# Redesigning a nanobody against a DUF2442 protein

The starting design is a 122-residue nanobody aimed at a DUF2442 domain-containing protein from a Calditrichota bacterium.

Target sequence: MKKIVDVKVKKHFVIWLKYADGVSGEIDLSSYAKKGVFNIWDDSAVFANVSIGEFGELRWTDEVELCADALYLKLTGQKPEDLFKQLSKESVNA

Starting nanobody: QVQLQESGGGLVQAGGSLRLSCAASGTTYSIYLMGWYRQAPGKERELVASITDSGSIDYADSVKGRFTISRDNAKNTVYLQMNSLKPEDTAVYYCAVLAFRVGNPDYMRYYWGQGTQVTVSS

The two are predicted to dock like this:
Amino acid sequence: MKKIVDVKVKKHFVIWLKYADGVSGEIDLSSYAKKGVFNIWDDSAVFANVSIGEFGELRWTDEVELCADALYLKLTGQKPEDLFKQLSKESVNA
Amino acid sequence: QVQLQESGGGLVQAGGSLRLSCAASGTTYSIYLMGWYRQAPGKERELVASITDSGSIDYADSVKGRFTISRDNAKNTVYLQMNSLKPEDTAVYYCAVLAFRVGNPDYMRYYWGQGTQVTVSS
């Protein structure tokens, strides 16, 4: 599991992330915007109120959260297979 | 939630064969990757084989030609046929799964079986 260590909101629908392994960059989340539970992001103040949750996810509300590993793939262009191969170095309980 | 049920481990003599099975159940996740890791005493856990839902396969170099991974998508079950077993193959074998949450494709989770012992005697 890839660990987010910092998050910053750059503009509406755009965040910057930093991972423990040094990977960092901006992600445009506008493709999720205005769909289902993500419609709360229409309010820019709600979008800006993001945190790193107890299990390492990005969290806006109890219902609106994003998976750290999925965001890592988006930043790096890697495939889920690449993360699956790396589990040899991670805790079984992760 | 995904639950994994492993079977097929045991004691076998060198040159013998075993077949491991792992069934995944759960209705809120779509199972993308299934595979097998193993861990011998004092060693790091290593990927043995993996297979995607489309049939793309990866093997560790140490098992190529001897082990065959396969998958039944209708049953969400992965199999590892282990032939020409060597004492070096002695380890706890763990089923591992990468799944996506249904209705939220940006949500991925890893699940692990309890492990099954494979012991290859000379």

Residues are numbered sequentially along each chain, without an antibody numbering scheme. All structures and binding effects here are computed and would need experiments to confirm them.

The nanobody lies against the target's helical stretch from P80 to S88. Binder residues L33, Y37, L47, S50, A96 and L98 surround target F84, while binder D58 forms a salt bridge with target K85. CDR3 extends over a neighbouring patch made of target Y32 and residues E65 to L73. Every mutation below is in the binder, and each mutant is made from and compared with the running best.

## 1. L33A and Y110F

Q: Is L33A with Y110F an upgrade?

A: No, it is a large predicted downgrade. L33 in CDR1 rests on target P80, E81 and F84, and Y110 in CDR3 hydrogen-bonds to target D69. Alanine offers less nonpolar surface and phenylalanine lacks the hydroxyl. Either loss could explain why no reliable pose emerges.

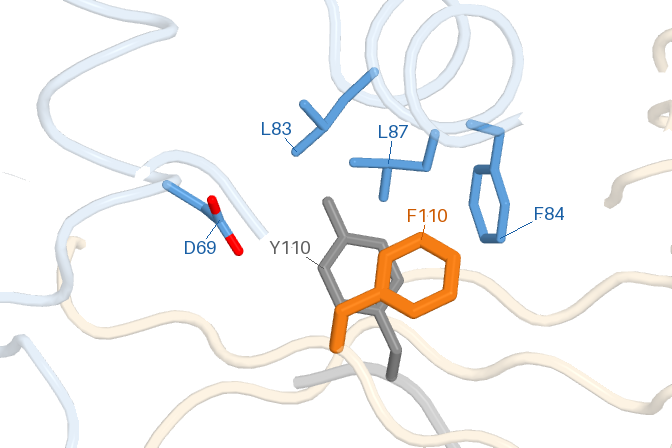
Y110F near target D69, F84 and L87, with the old side chain gray, the new one orange and target residues blue. In every panel, a dashed line is a polar contact in that particular model; the text follows the consensus of the predictions, so the two can differ.

## 2. T52R and L98Y

Q: Could T52R with L98Y boost affinity for the target?

A: No, predicted binding drops sharply, and the placement becomes uncertain. T52 in CDR2 touches target E81, and L98 in CDR3 lies against target P80 and F84. Arginine might pair with the glutamate, but both replacements are bulkier and may crowd this surface.

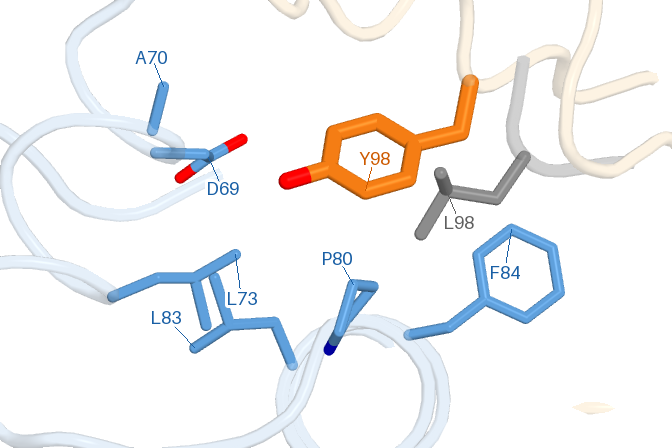
L98Y near target L73, P80 and F84.

## 3. N104S and Y107S

Q: Do N104S and Y107S strengthen or weaken the complex?

A: They are predicted to weaken it greatly. In CDR3, N104 only grazes target E65, whereas Y107 hydrogen-bonds to it and covers target E65 to C67. Serine cannot span that stretch, though without a dependable pose neither mutation can be singled out.

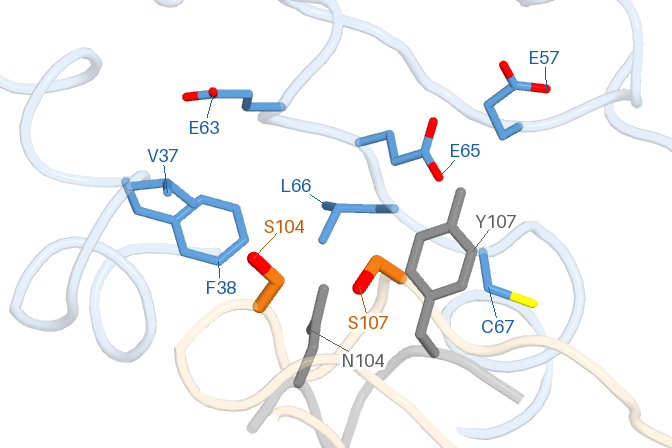
Y107S and N104S near target F38, E65, L66 and C67.

## 4. Y32E and Y107F

Q: What happens to binding when the binder carries Y32E and Y107F?

A: Modelled binding deteriorates badly, leaving no convincing arrangement. Binder Y32 in CDR1 leans on target P80 and hydrogen-bonds to target E81, which would probably repel a glutamate. Y107F keeps the ring but removes the hydroxyl available to target E65.

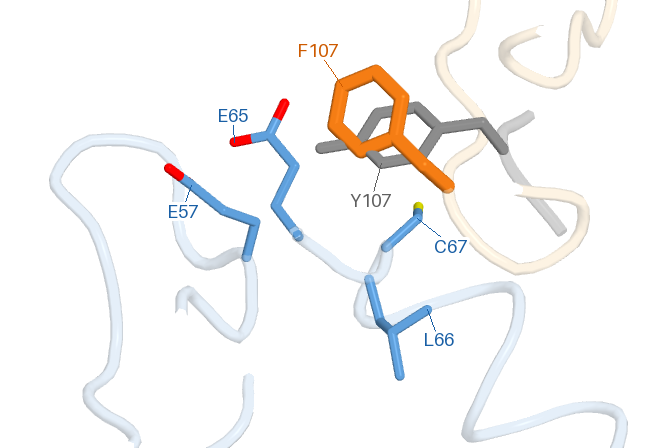
Y107F near target E65, L66 and C67.

## 5. Y107K and Y110N

Q: Does binding survive Y107K and Y110N intact?

A: No, it is predicted to weaken severely, and the nanobody finds no settled position. Lysine could complement target E65, but both CDR3 rings are gone. Asparagine is probably too short to reach both target D69 and L87 as Y110 does.

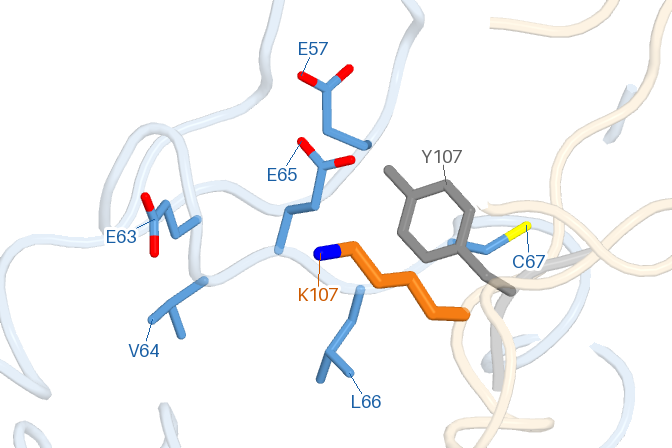
Y107K near target E63, E65 and C67.

## 6. Y32D and I57T

Q: Do Y32D and I57T strengthen binding?

A: No, computed binding is far weaker, with no trustworthy pose. I57 in CDR2 makes no lasting target contact. Suspicion therefore leans toward Y32D, which trades a hydrogen-bonding ring for a negative charge beside target E81, although it is not tested alone.

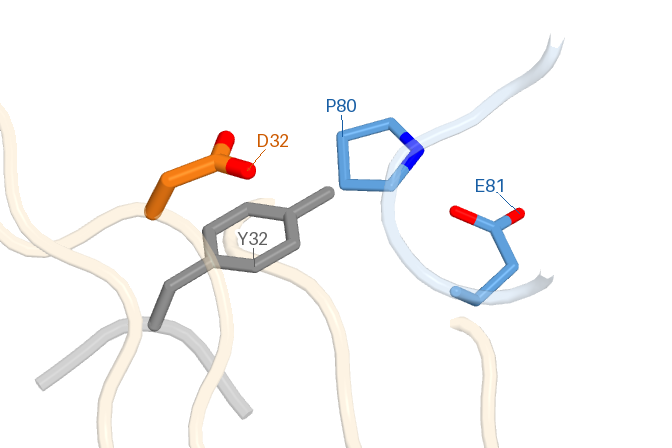
Y32D beside target P80 and E81.

## 7. Y32T and M108A

Q: Is Y32T with M108A an upgrade?

A: No, the prediction is a steep downgrade with an unresolved binding mode. M108 in CDR3 nestles against target C67, D69, A70 and L73, a surface alanine could hardly fill. Threonine at binder position 32 adds no charge but offers less cover for target P80 and E81.

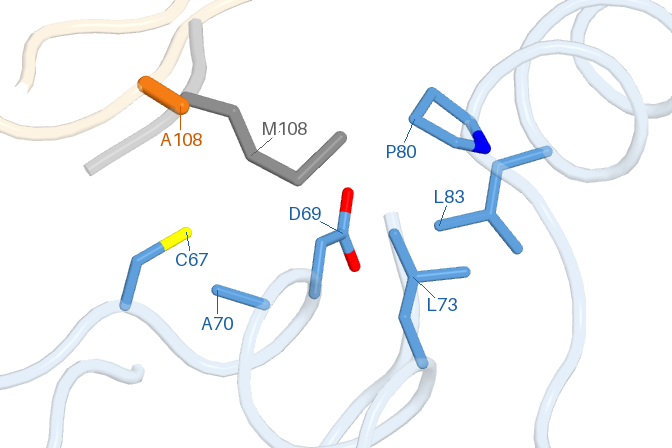
M108A, overlaid on the earlier design's pose, near target C67, D69, A70 and L73.

## 8. M34F and D106L

Q: Could M34F with D106L boost affinity?

A: Yes, predicted binding improves, and this mutant becomes the running best. In CDR3, D106 hydrogen-bonds to target Y32. Leucine gives up that bond but settles against target Y32, L66 and A70, while its backbone hydrogen-bonds to that of target C67. This largely nonpolar patch plausibly suits leucine better than a charge.

M34 in CDR1 only brushes target F84, and F34 makes no persistent contact, though it could help indirectly. The gain comes despite binder L33 losing target P80 and binder S50 losing target F84.

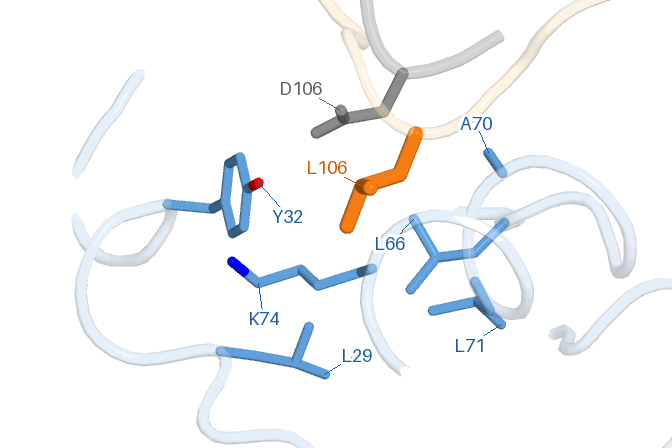
D106L among target Y32, L66, A70 and L71.

## 9. N104S and Y107F

Q: Do N104S and Y107F strengthen or weaken the complex?

A: They weaken the modelled complex greatly. In the running best, N104 touches target F38 and hydrogen-bonds to the backbone of target E65, and serine keeps neither contact. F107 retains target E65 but lets go of L66 and C67. Binder R101 also loses its salt bridge to target E65, and binder L106 slips off target A70, suggesting a wider loosening of CDR3.

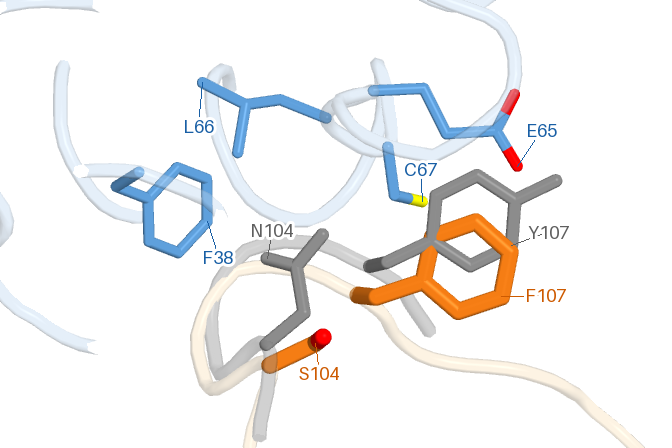
Y107F and N104S near target F38, E65, L66 and C67.

## 10. G35L and L98E

Q: What happens to binding with G35L and L98E?

A: It is expected to deteriorate sharply, and no firm pose is found. G35 in CDR1 just reaches target F84, so leucine may lack room there. L98E puts a charge against nonpolar target P80 and F84, where shedding its water would be costly.

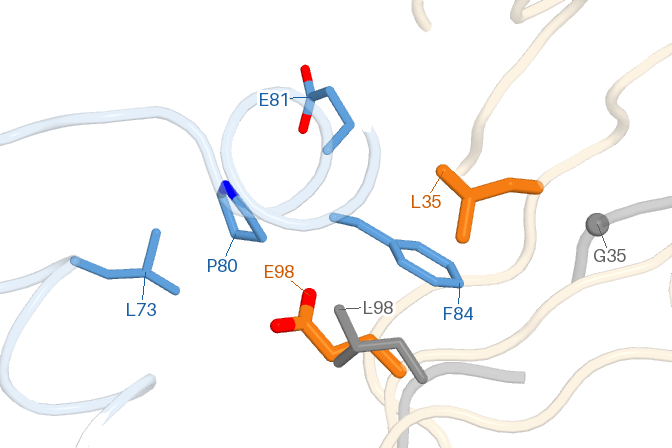
L98E and G35L near target P80, E81 and F84.

## 11. G35F and F100V

Q: Does binding survive G35F and F100V intact?

A: No, predicted binding falls steeply and the docking becomes unclear. G35 and CDR3's F100 make only glancing contacts, with target F84 and P80 respectively. A ring at position 35 could obstruct target F84, while valine at 100 might alter the loop's shape.

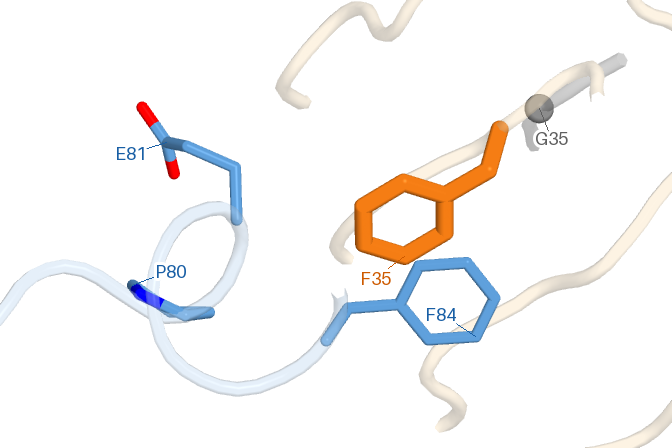
G35F near target P80, E81 and F84.

## 12. Y32W and G35A

Q: Do Y32W and G35A strengthen binding?

A: No, computed binding is much weaker, without a credible pose. Tryptophan keeps binder position 32 aromatic, but its size and hydrogen-bond geometry may fit target P80 and E81 less well. Alanine adds only a methyl group near target F84, yet its share of the loss is unknown.

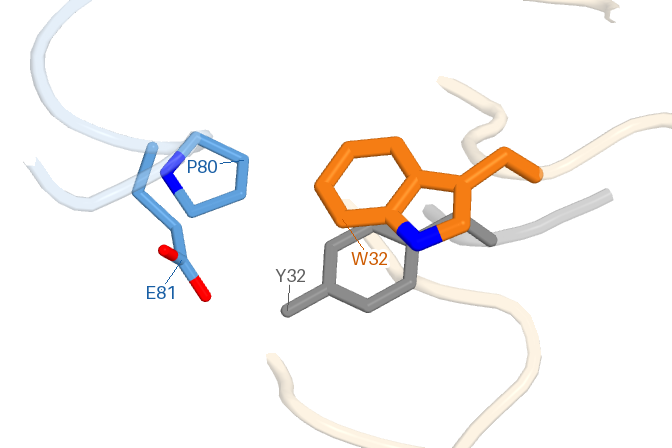
Y32W beside target P80 and E81.

## 13. L98V and Y107N

Q: Is L98V with Y107N an upgrade?

A: Yes, it is a predicted upgrade and becomes the running best. V98 keeps target F84 but releases P80, which binder M108 now reaches. N107 only skims target E65 and C67, and binder R109 replaces R101 in the salt bridge to target E65.

The smaller side chains may let CDR3 settle differently, though neither can be credited alone. The ring at 107 is evidently dispensable in this setting, so its removal need not explain the earlier losses.

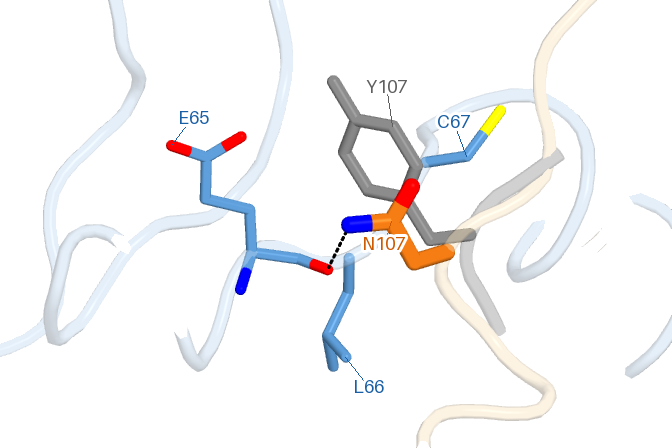
Y107N near target E65, L66 and C67.

## 14. L106A and Y110V

Q: Could L106A with Y110V boost affinity?

A: No, predicted binding is greatly reduced and the pose is in doubt. L106 lies on target Y32 and L66, while Y110 touches target M1, D69 and L87 and hydrogen-bonds to D69. Both replacements probably leave gaps, and valine's side chain cannot supply that bond.

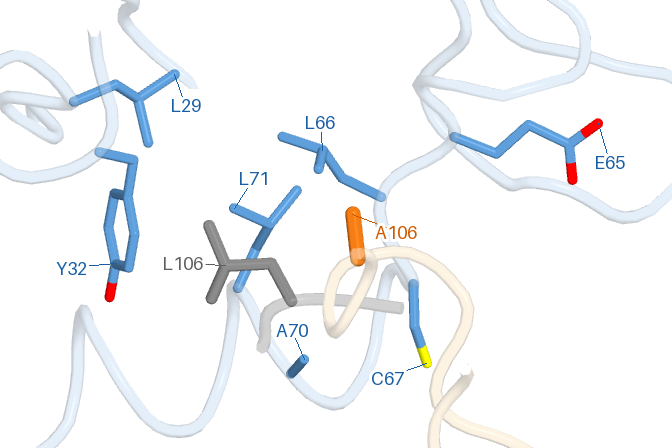
L106A, overlaid on the earlier design's pose, near target Y32, L66 and C67.

## 15. D58I and L106I

Q: Do D58I and L106I strengthen or weaken the complex?

A: They weaken it heavily in the prediction, which gives no clear placement. D58I removes the CDR2 charge that pairs with target K85. Isoleucine at 106 remains nonpolar, but branching nearer the backbone could disturb the hydrogen bond to target C67.

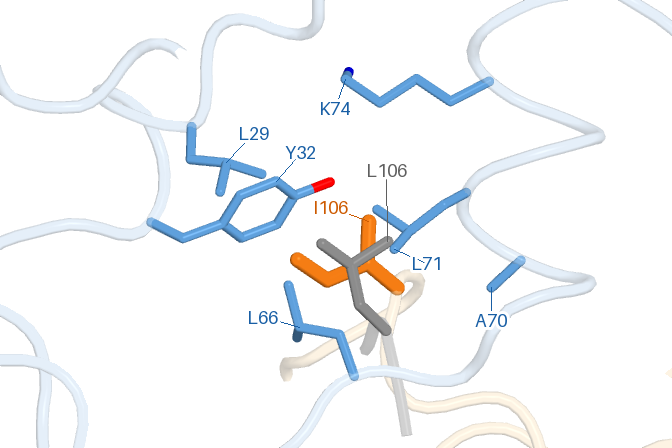
L106I near target Y32, L66 and A70.

## 16. L33M and L106Q

Q: What happens to binding with L33M and L106Q?

A: Modelled binding deteriorates greatly, and no pose stands out. Methionine is a fairly conservative substitute for L33 against target E81 and F84. Glutamine puts a polar group where L106 meets target Y32 and L66, making it the likelier, though unproven, cause.

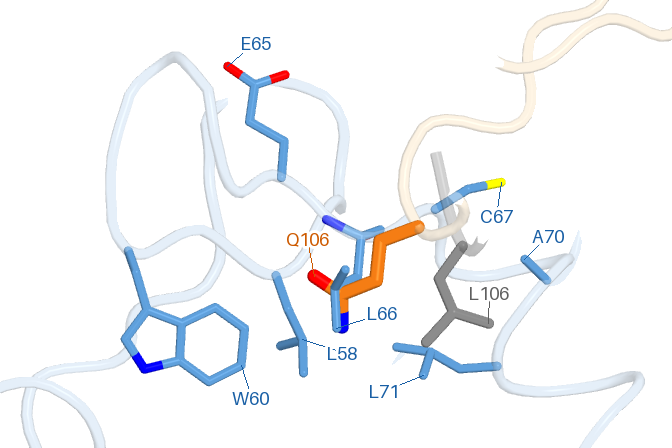
L106Q, overlaid on the earlier design's pose, near target E65, L66, C67 and A70.

## 17. L33Y and G35A

Q: Does binding survive L33Y and G35A intact?

A: Yes, predicted binding stays about level, and the running best is kept. Y33 touches target E81 and F84 as leucine does, while A35 makes no regular contact.

Elsewhere, gains and losses seem to cancel. Binder L106 picks up target K74 and binder W112 reaches target F84. However, binder Y37 loses its hydrogen bond to the F84 backbone, binder L47 leaves F84, and binder M108 leaves target P80. Alanine's acceptance here hints that Y32W was the problem in mutant 12, although the backgrounds differ.

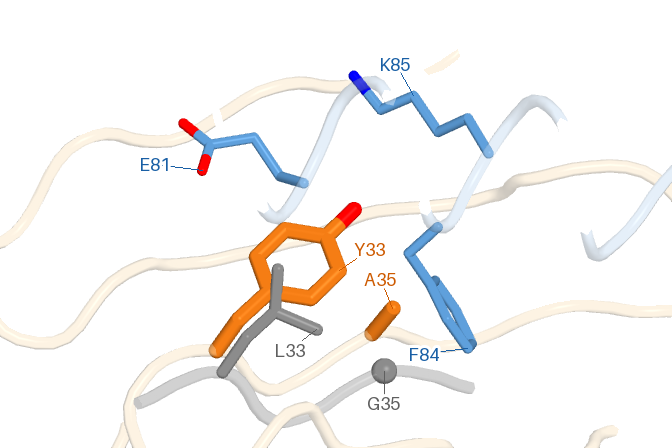
L33Y and G35A near target E81, F84 and K85.

## The resulting design

Mutant 13 is the best overall, carrying M34F, L98V, D106L and Y107N. Its predicted binding is far better than the starting design's, with moderate confidence in the modelled interface.

Final sequence: QVQLQESGGGLVQAGGSLRLSCAASGTTYSIYLFGWYRQAPGKERELVASITDSGSIDYADSVKGRFTISRDNAKNTVYLQMNSLKPEDTAVYYCAVVAFRVGNPLNMRYYWGQGTQVTVSS

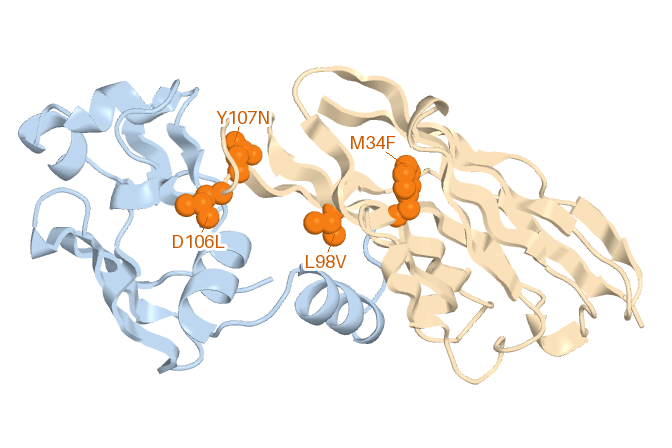
The whole final complex, with the target pale blue, the binder pale orange and side chains that differ from the start as orange spheres.

## What this target wants

The predictions favor a largely nonpolar cradle for target F84, built from binder L33, Y37, L47, A96 and V98. Tyrosine at 33 with alanine at 35 is also tolerated. Around this core, they favor keeping binder Y32 for target P80 and E81, and an acidic residue at 58 for target K85.

In CDR3, they favor leucine at 106 against target Y32 and L66, a long nonpolar residue at 108, and tyrosine at 110 to bridge target D69 and L87. Binder N104 and R109 supply polar partners for target E65, while position 107 can be asparagine, at least alongside V98.

The patterns to avoid are replacing binder Y32, especially with an acid, adding bulk at 35, putting a large ring or charge at 98, and shrinking 108 or 110. Because all mutations come in pairs, these single-position preferences remain inferences.